Q: The target is a Streptococcus replication initiator A N-terminal domain-containing protein: MTYIFEDNCYYIPKILFQDAYYQDLSIDAIVVYTILKDKQKEVTSKGWIDSEGNIYLAYRLSEMQKMFGVGKKKMINILRMLEEHNLIEREREGVFYGYSLPYRMYINEI

The starting nanobody, numbered sequentially rather than by an antibody scheme, is: DVQLQASGGGSVQAGGSLRLSCVASQNLSSIYMLGWYRQVPGSQRERVALIARRGLFYAGSVEGRFTISRDNAKNSIYLQMNNLKPEDSAVYYCRADRIKSYWGQGTQVTVSS

Here is the predicted structure of the unmutated complex.
Amino acid sequence: MTYIFEDNCYYIPKILFQDAYYQDLSIDAIVVYTILKDKQKEVTSKGWIDSEGNIYLAYRLSEMQKMFGVGKKKMINILRMLEEHNLIEREREGVFYGYSLPYRMYINEI
Amino acid sequence: DVQLQASGGGSVQAGGSLRLSCVASQNLSSIYMLGWYRQVPGSQRERVALIARRGLFYAGSVEGRFTISRDNAKNSIYLQMNNLKPEDSAVYYCRADRIKSYWGQGTQVTVSS
């Protein structure tokens, strides 16, 4: 029987489990990466595109905590782990005369 | 955007050596993931060697024979390939990650027995 509900799933890239480079990623980090990668498909309407045409995510840390159901410290550690493995890159949008802008988060391909 | 130009491929006998070069269009000092991959037609690209935040990584099949390095002054990355085997024959691609992944056009390595 062929499974037909593929549009309602997240797809975890097998390389995250198969390649020794990723062997120290926690399961939590792998799931977070997968979901964030999928969120890129949904952000076109939000205008999260930089001046060079790259899609980024601009979720606040608290929004990600709620999205993944984790505490602040754990969320920070997950994002650091993803960044250490080059799965994400984070840049501040900048500071303009006392205004701090949110981080831009770029989701890298494997 | 980063543009990558790979070169240094060619034909060699088994046991020989080659040095691949990849020149980047921008300064490499801000790039935290640089690598060499290879692909035989009809197969997926295989990671061969990597310079990353966490250090150097090599595929098991090339460890001890290949050395990846970079020269930030020349905006270049290199793959020194020693003791080449026929199974090393492939198109070799350089890769750089800066916000997204950039790939060189590839350079052919052919190792005859």

A: Everything said here about structures and binding comes from computational prediction, not measurement.

Q: Does the A52Y mutant enhance binding to the target?

A: No, predicted binding is about the same, so the starting design remains the current lead. In CDR2, A52 rests against target Y21. With tyrosine, the binder adopts a different pose, where Y52 meets target N86 and N108 and hydrogen-bonds to the backbone of E109, for no clear gain.

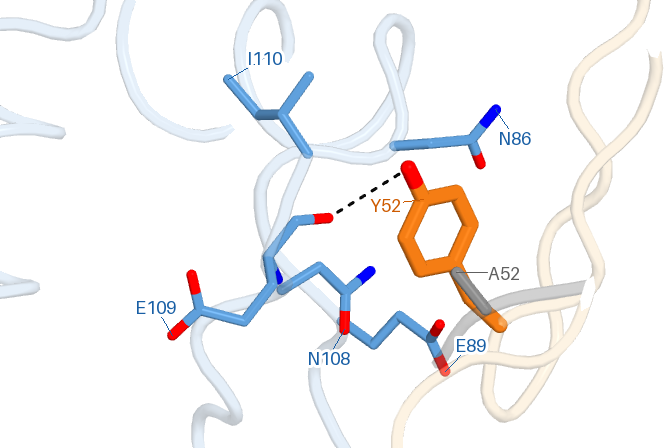
A52Y near target N86, N108 and E109, with the old binder laid onto the new pose (old side chain gray, new one orange, target residues blue). Throughout, dashed lines are the polar contacts of just the one model drawn; the text counts only contacts that most of the models share.

Q: Does D97N make the association less stable?

A: No, the modelled association becomes far more stable, and this mutant becomes the current lead. In CDR3, D97 only grazes target E89 and E109, whereas asparagine hydrogen-bonds to the E109 backbone, which binder R95 releases. Binder R53 and R98 also gain contacts with target N86 and E89, respectively. Replacing a negative charge with a hydrogen-bond donor probably suits these acidic surroundings.

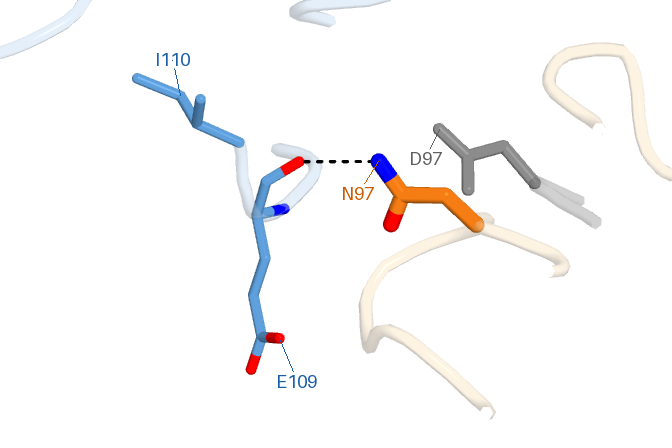
D97N beside target E109 and I110.

Q: Does R98Y improve affinity?

A: No, predicted affinity drops sharply. Tyrosine at this CDR3 position still lies against target E89 but cannot form arginine's salt bridge with it. Binder S101 also loses its backbone hydrogen bond to target E109, and binder R53 its packing against target N86.

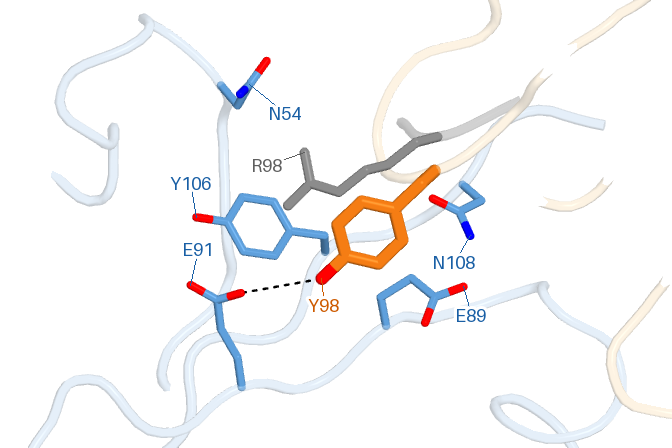
R98Y with target N54, E89, E91, Y106 and N108.

Q: If K100N were made, would binding suffer?

A: Yes, binding is expected to suffer. Both lysine and asparagine at this CDR3 position only brush target E109, so the contacts don't explain the result. Losing a positive charge near an acidic surface may contribute.

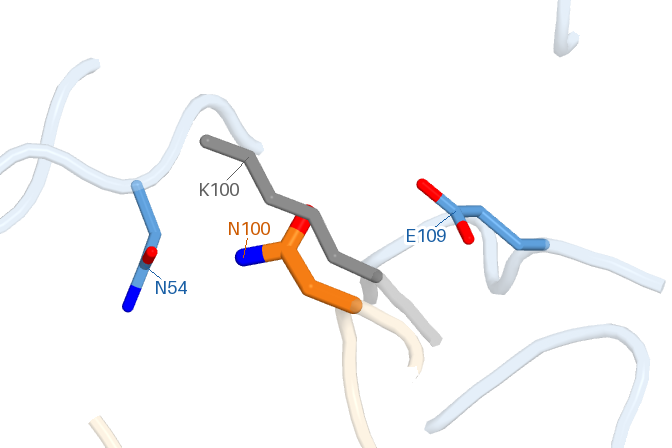
K100N near target N54 and E109.

Q: Does the R95I mutant enhance binding?

A: No, it greatly reduces predicted binding. In the current lead, R95 in CDR3 hydrogen-bonds to the backbone of target I110. Isoleucine, shorter and nonpolar, finds no lasting contact, and new packing elsewhere against target D19 and A20 does not compensate.

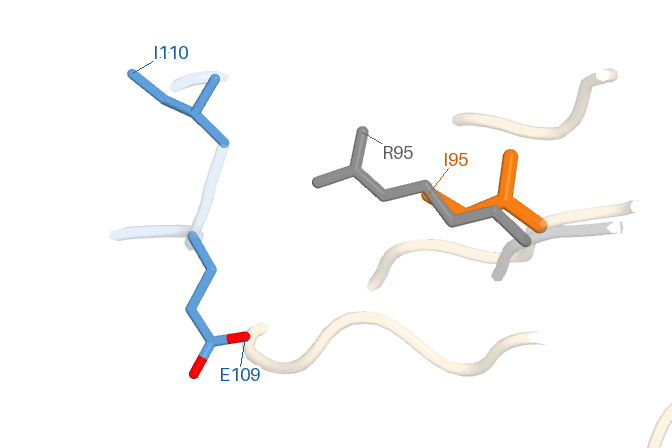
R95I with target E109 and I110.

Q: Does F57N make the association less stable?

A: No, the computed association becomes more stable, so F57N joins D97N in the current lead. Both side chains at this CDR2 position sit against target Y21. Binder framework residue R47 now also packs against that ring, while binder A52 leaves it and binder Y32 and R53 lose backbone hydrogen bonds to target N86. The smaller residue may let its neighbors settle differently, but the contacts alone don't establish why that helps.

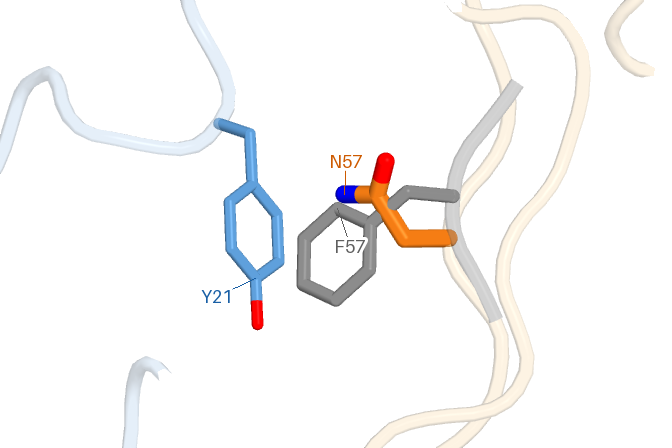
F57N beside target Y21.

Q: Does R53H improve the binder's affinity?

A: Yes, predicted affinity improves, and the current lead now carries R53H too. Arginine at this CDR2 position leans on target E83. Histidine lies against target E84 instead, and a backbone hydrogen bond to target N86 returns. A compact fit may matter more here than a full positive charge.

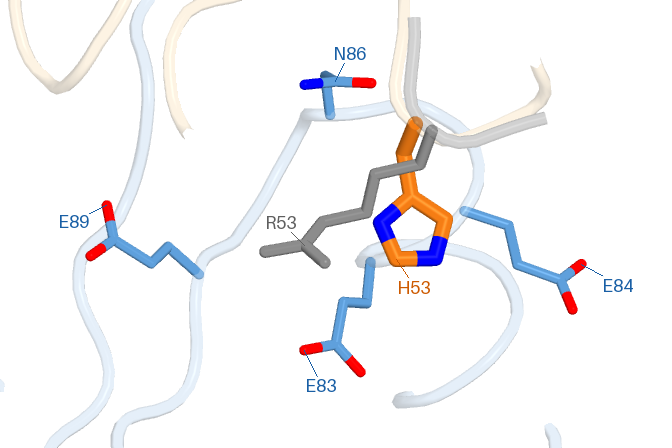
R53H among target E83, E84, N86 and E89.

Q: If R98Y were made in this new lead, would binding suffer?

A: Yes, predicted binding suffers badly here too. The edit removes the arginine that pairs with target E89. The mutant cannot be placed reliably on the target, so what the tyrosine touches is unknown.

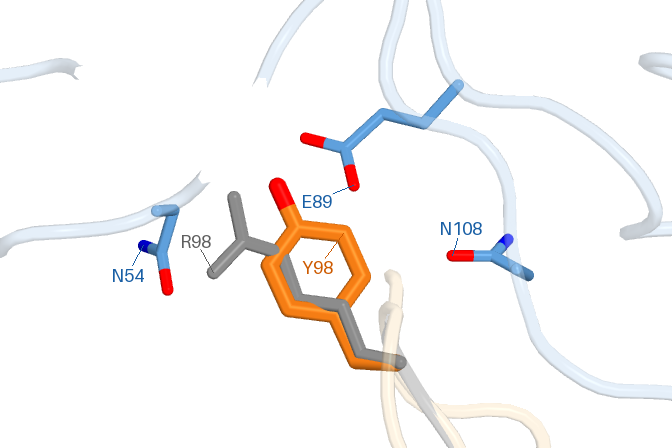
R98Y laid onto the earlier design's pose, near target N54, E89 and N108.

Q: Does the I99L mutant enhance binding?

A: No, it reduces modelled binding. Either residue at this CDR3 position nestles against target N54 and Y106 and makes backbone hydrogen bonds to N108 and E109. Binder K100 even gains contact with target E109, so the contacts don't account for the loss. Isoleucine's branching near the backbone may hold the local shape better.

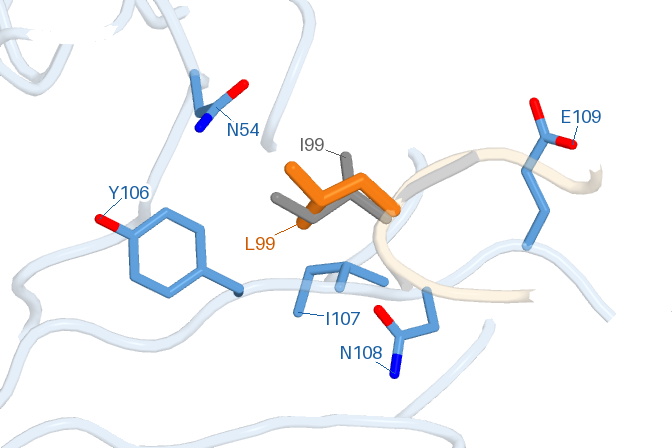
I99L with target N54, Y106, N108 and E109.

Q: Does H53K make the association less stable?

A: Yes, it is predicted to become less stable. Lysine forms a salt bridge with target E83 but gives up histidine's packing against target E84 and the backbone hydrogen bond to N86. Histidine has now outdone both long, positive side chains, which supports fit over charge at this position.

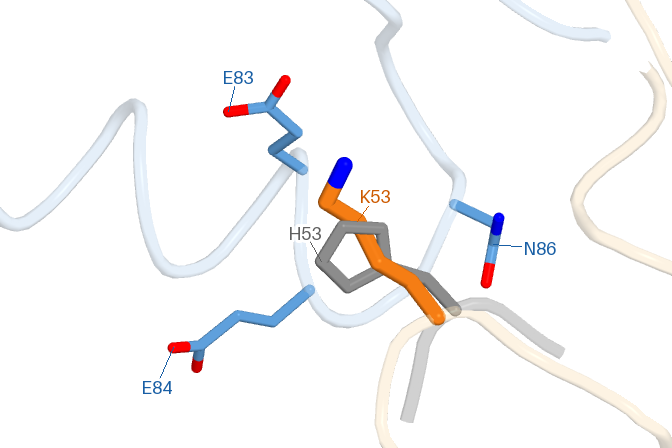
H53K near target E83, E84 and N86.

Q: Does L50G improve affinity?

A: No, computed affinity falls steeply. L50 in CDR2 presses against target Y21, while glycine keeps no stable contact. The aromatic ring probably needs the nonpolar surface that leucine offers.

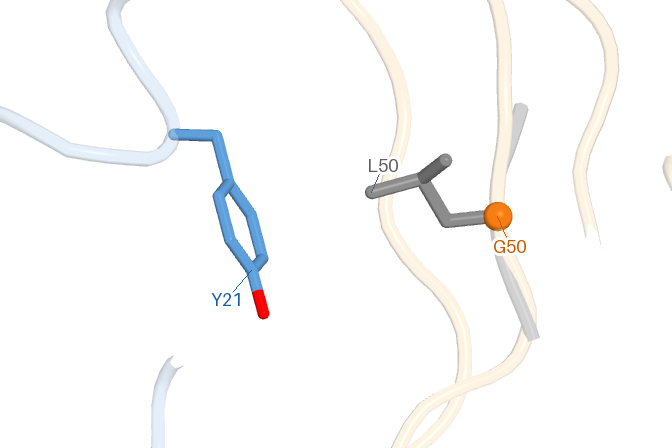
L50G beside target Y21.

Q: Would binding suffer with R98G?

A: Yes, binding is expected to suffer severely. Glycine has no side chain to form the salt bridge with target E89, and it may also loosen CDR3. No trustworthy pose emerges, so the structural consequences are uncertain.

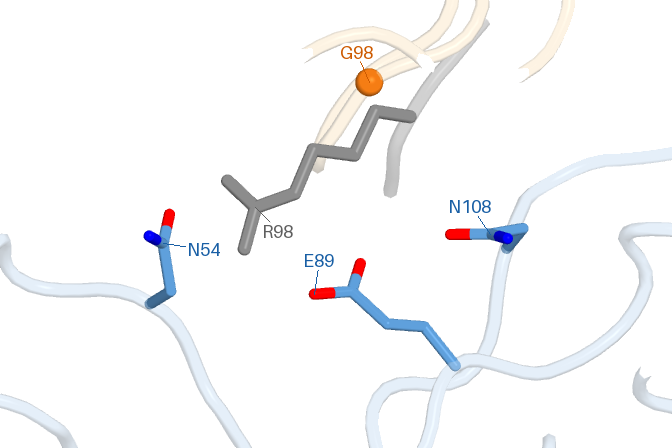
R98G laid onto the earlier design's pose, with target N54, E89 and N108.

Q: Does the R54Y mutant enhance binding?

A: No, predicted binding is much weaker. R54 in CDR2 forms a salt bridge with target D24, lies along E84 and hydrogen-bonds to H85. Tyrosine rests on target E83 and E84 but makes neither polar link, and binder H53 loses its contact with E84. Packing alone appears to be a poor substitute.

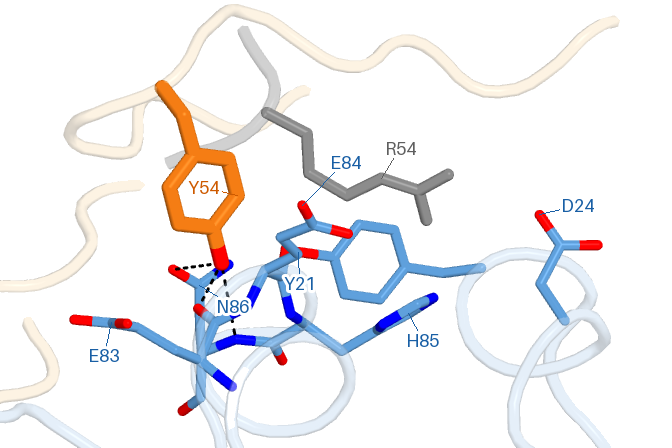
R54Y among target D24, E83, E84 and H85.

Q: Does reverting with N57F make the association less stable?

A: Yes, the modelled association becomes less stable. Phenylalanine still meets target Y21, and binder A52 and R54 regain contacts with that residue, but binder R47 stops packing against target D19 and Y21. This fits the idea that asparagine helps by accommodating R47.

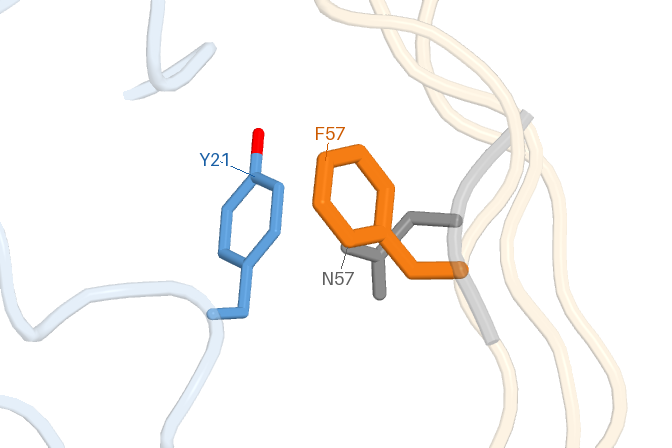
N57F next to target Y21.

Q: Does R98L improve affinity?

A: No, predicted affinity drops a long way, and the mutant's placement is too uncertain to interpret. Leucine offers nonpolar bulk but no charge to pair with target E89. Since tyrosine and glycine also fare badly, the salt bridge is the likely common loss.

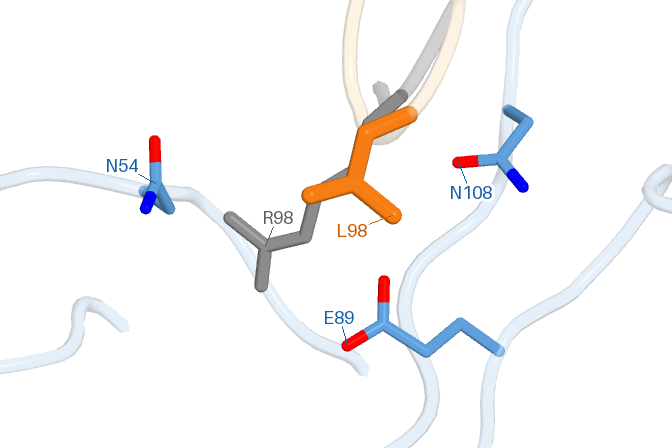
R98L laid onto the earlier design's pose, beside target N54, E89 and N108.

Q: If R95Y were made, would binding suffer?

A: Yes, computed binding suffers heavily. Tyrosine loses arginine's hydrogen bond to the backbone of target I110 and finds no steady replacement, while binder S101 loses its backbone bond to target E109. Together with R95I, this suggests a need for arginine's reach, hydrogen-bond donors or charge.

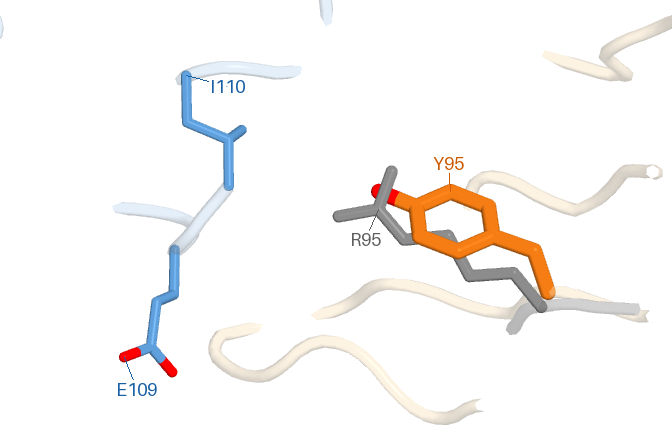
R95Y near target E109 and I110.

Q: Does the A52L mutant enhance binding?

A: No, it reduces predicted binding. In the current lead, A52 hardly reaches target Y21 and N86. Leucine does pack against Y21, but binder H53 loses its contacts with target E84 and N86, and binder R54 moves its salt bridge from target D24 to E84. The added bulk seems to displace its CDR2 neighbors. Tyrosine here also rearranges the starting design's interface, though without a clear cost.

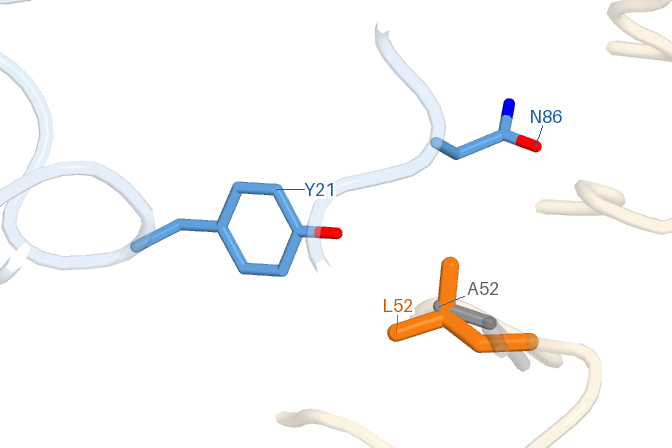
A52L with target Y21 and N86.

Q: Does N57G make the association less stable?

A: Yes, it is predicted to be far less stable. Glycine loses the hold on target Y21, binder R47 stops packing against target D19, and binder R54 loses its hydrogen bond to target H85. Although asparagine beats the larger phenylalanine, some side chain seems necessary here.

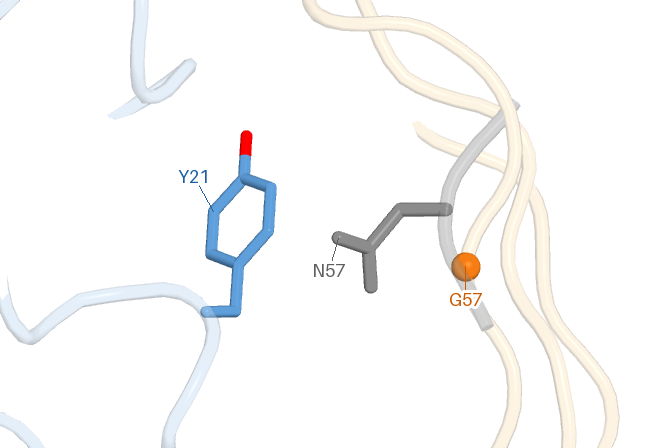
N57G near target Y21.

Q: Does R54S improve affinity?

A: No, modelled affinity drops. Serine hydrogen-bonds to the backbone of target E84 but lacks arginine's links to target D24 and H85. That new bond may be why it costs less than tyrosine does.

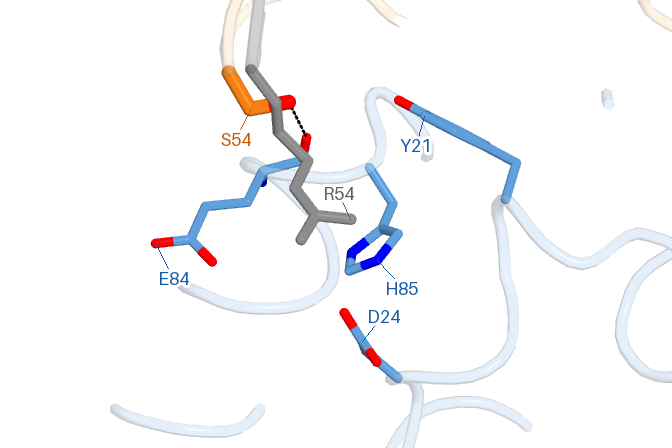
R54S with target Y21, D24, E84 and H85.

Q: Which design is best overall?

A: It is the one carrying D97N, F57N and R53H, which has a confidently modelled interface and is predicted to bind far better than the start. Its sequence is: DVQLQASGGGSVQAGGSLRLSCVASQNLSSIYMLGWYRQVPGSQRERVALIAHRGLNYAGSVEGRFTISRDNAKNSIYLQMNNLKPEDSAVYYCRANRIKSYWGQGTQVTVSS

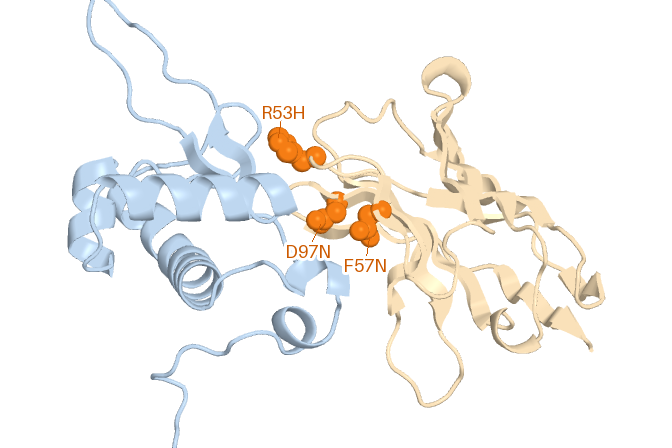
The whole final complex, with the target pale blue, the binder pale orange and the side chains from R53H, F57N and D97N as orange spheres.

Q: What does this target want from a binder?

A: The predictions favor well-placed arginines against a largely acidic surface. Binder R98 pairs with target E89, R54 with target D24 and R47 with target D19, though no edit tests R47. At the target's C-terminus, they favor hydrogen-bond donors: binder R95 for the backbone of target I110, and neutral N97 for that of target E109.

They also favor particular shapes: binder L50 and a modest side chain such as N57 against target Y21, a compact H53 against target E84, and isoleucine over leucine at binder position 99, against target N54 and Y106.

On the binder, they argue against aspartate at 97, glycine at 50 or 57, phenylalanine at 57, leucine at 52, and replacing R54, R95, R98 or K100. Even on this acidic surface, long positive side chains are best avoided at 53, where histidine is predicted to do better.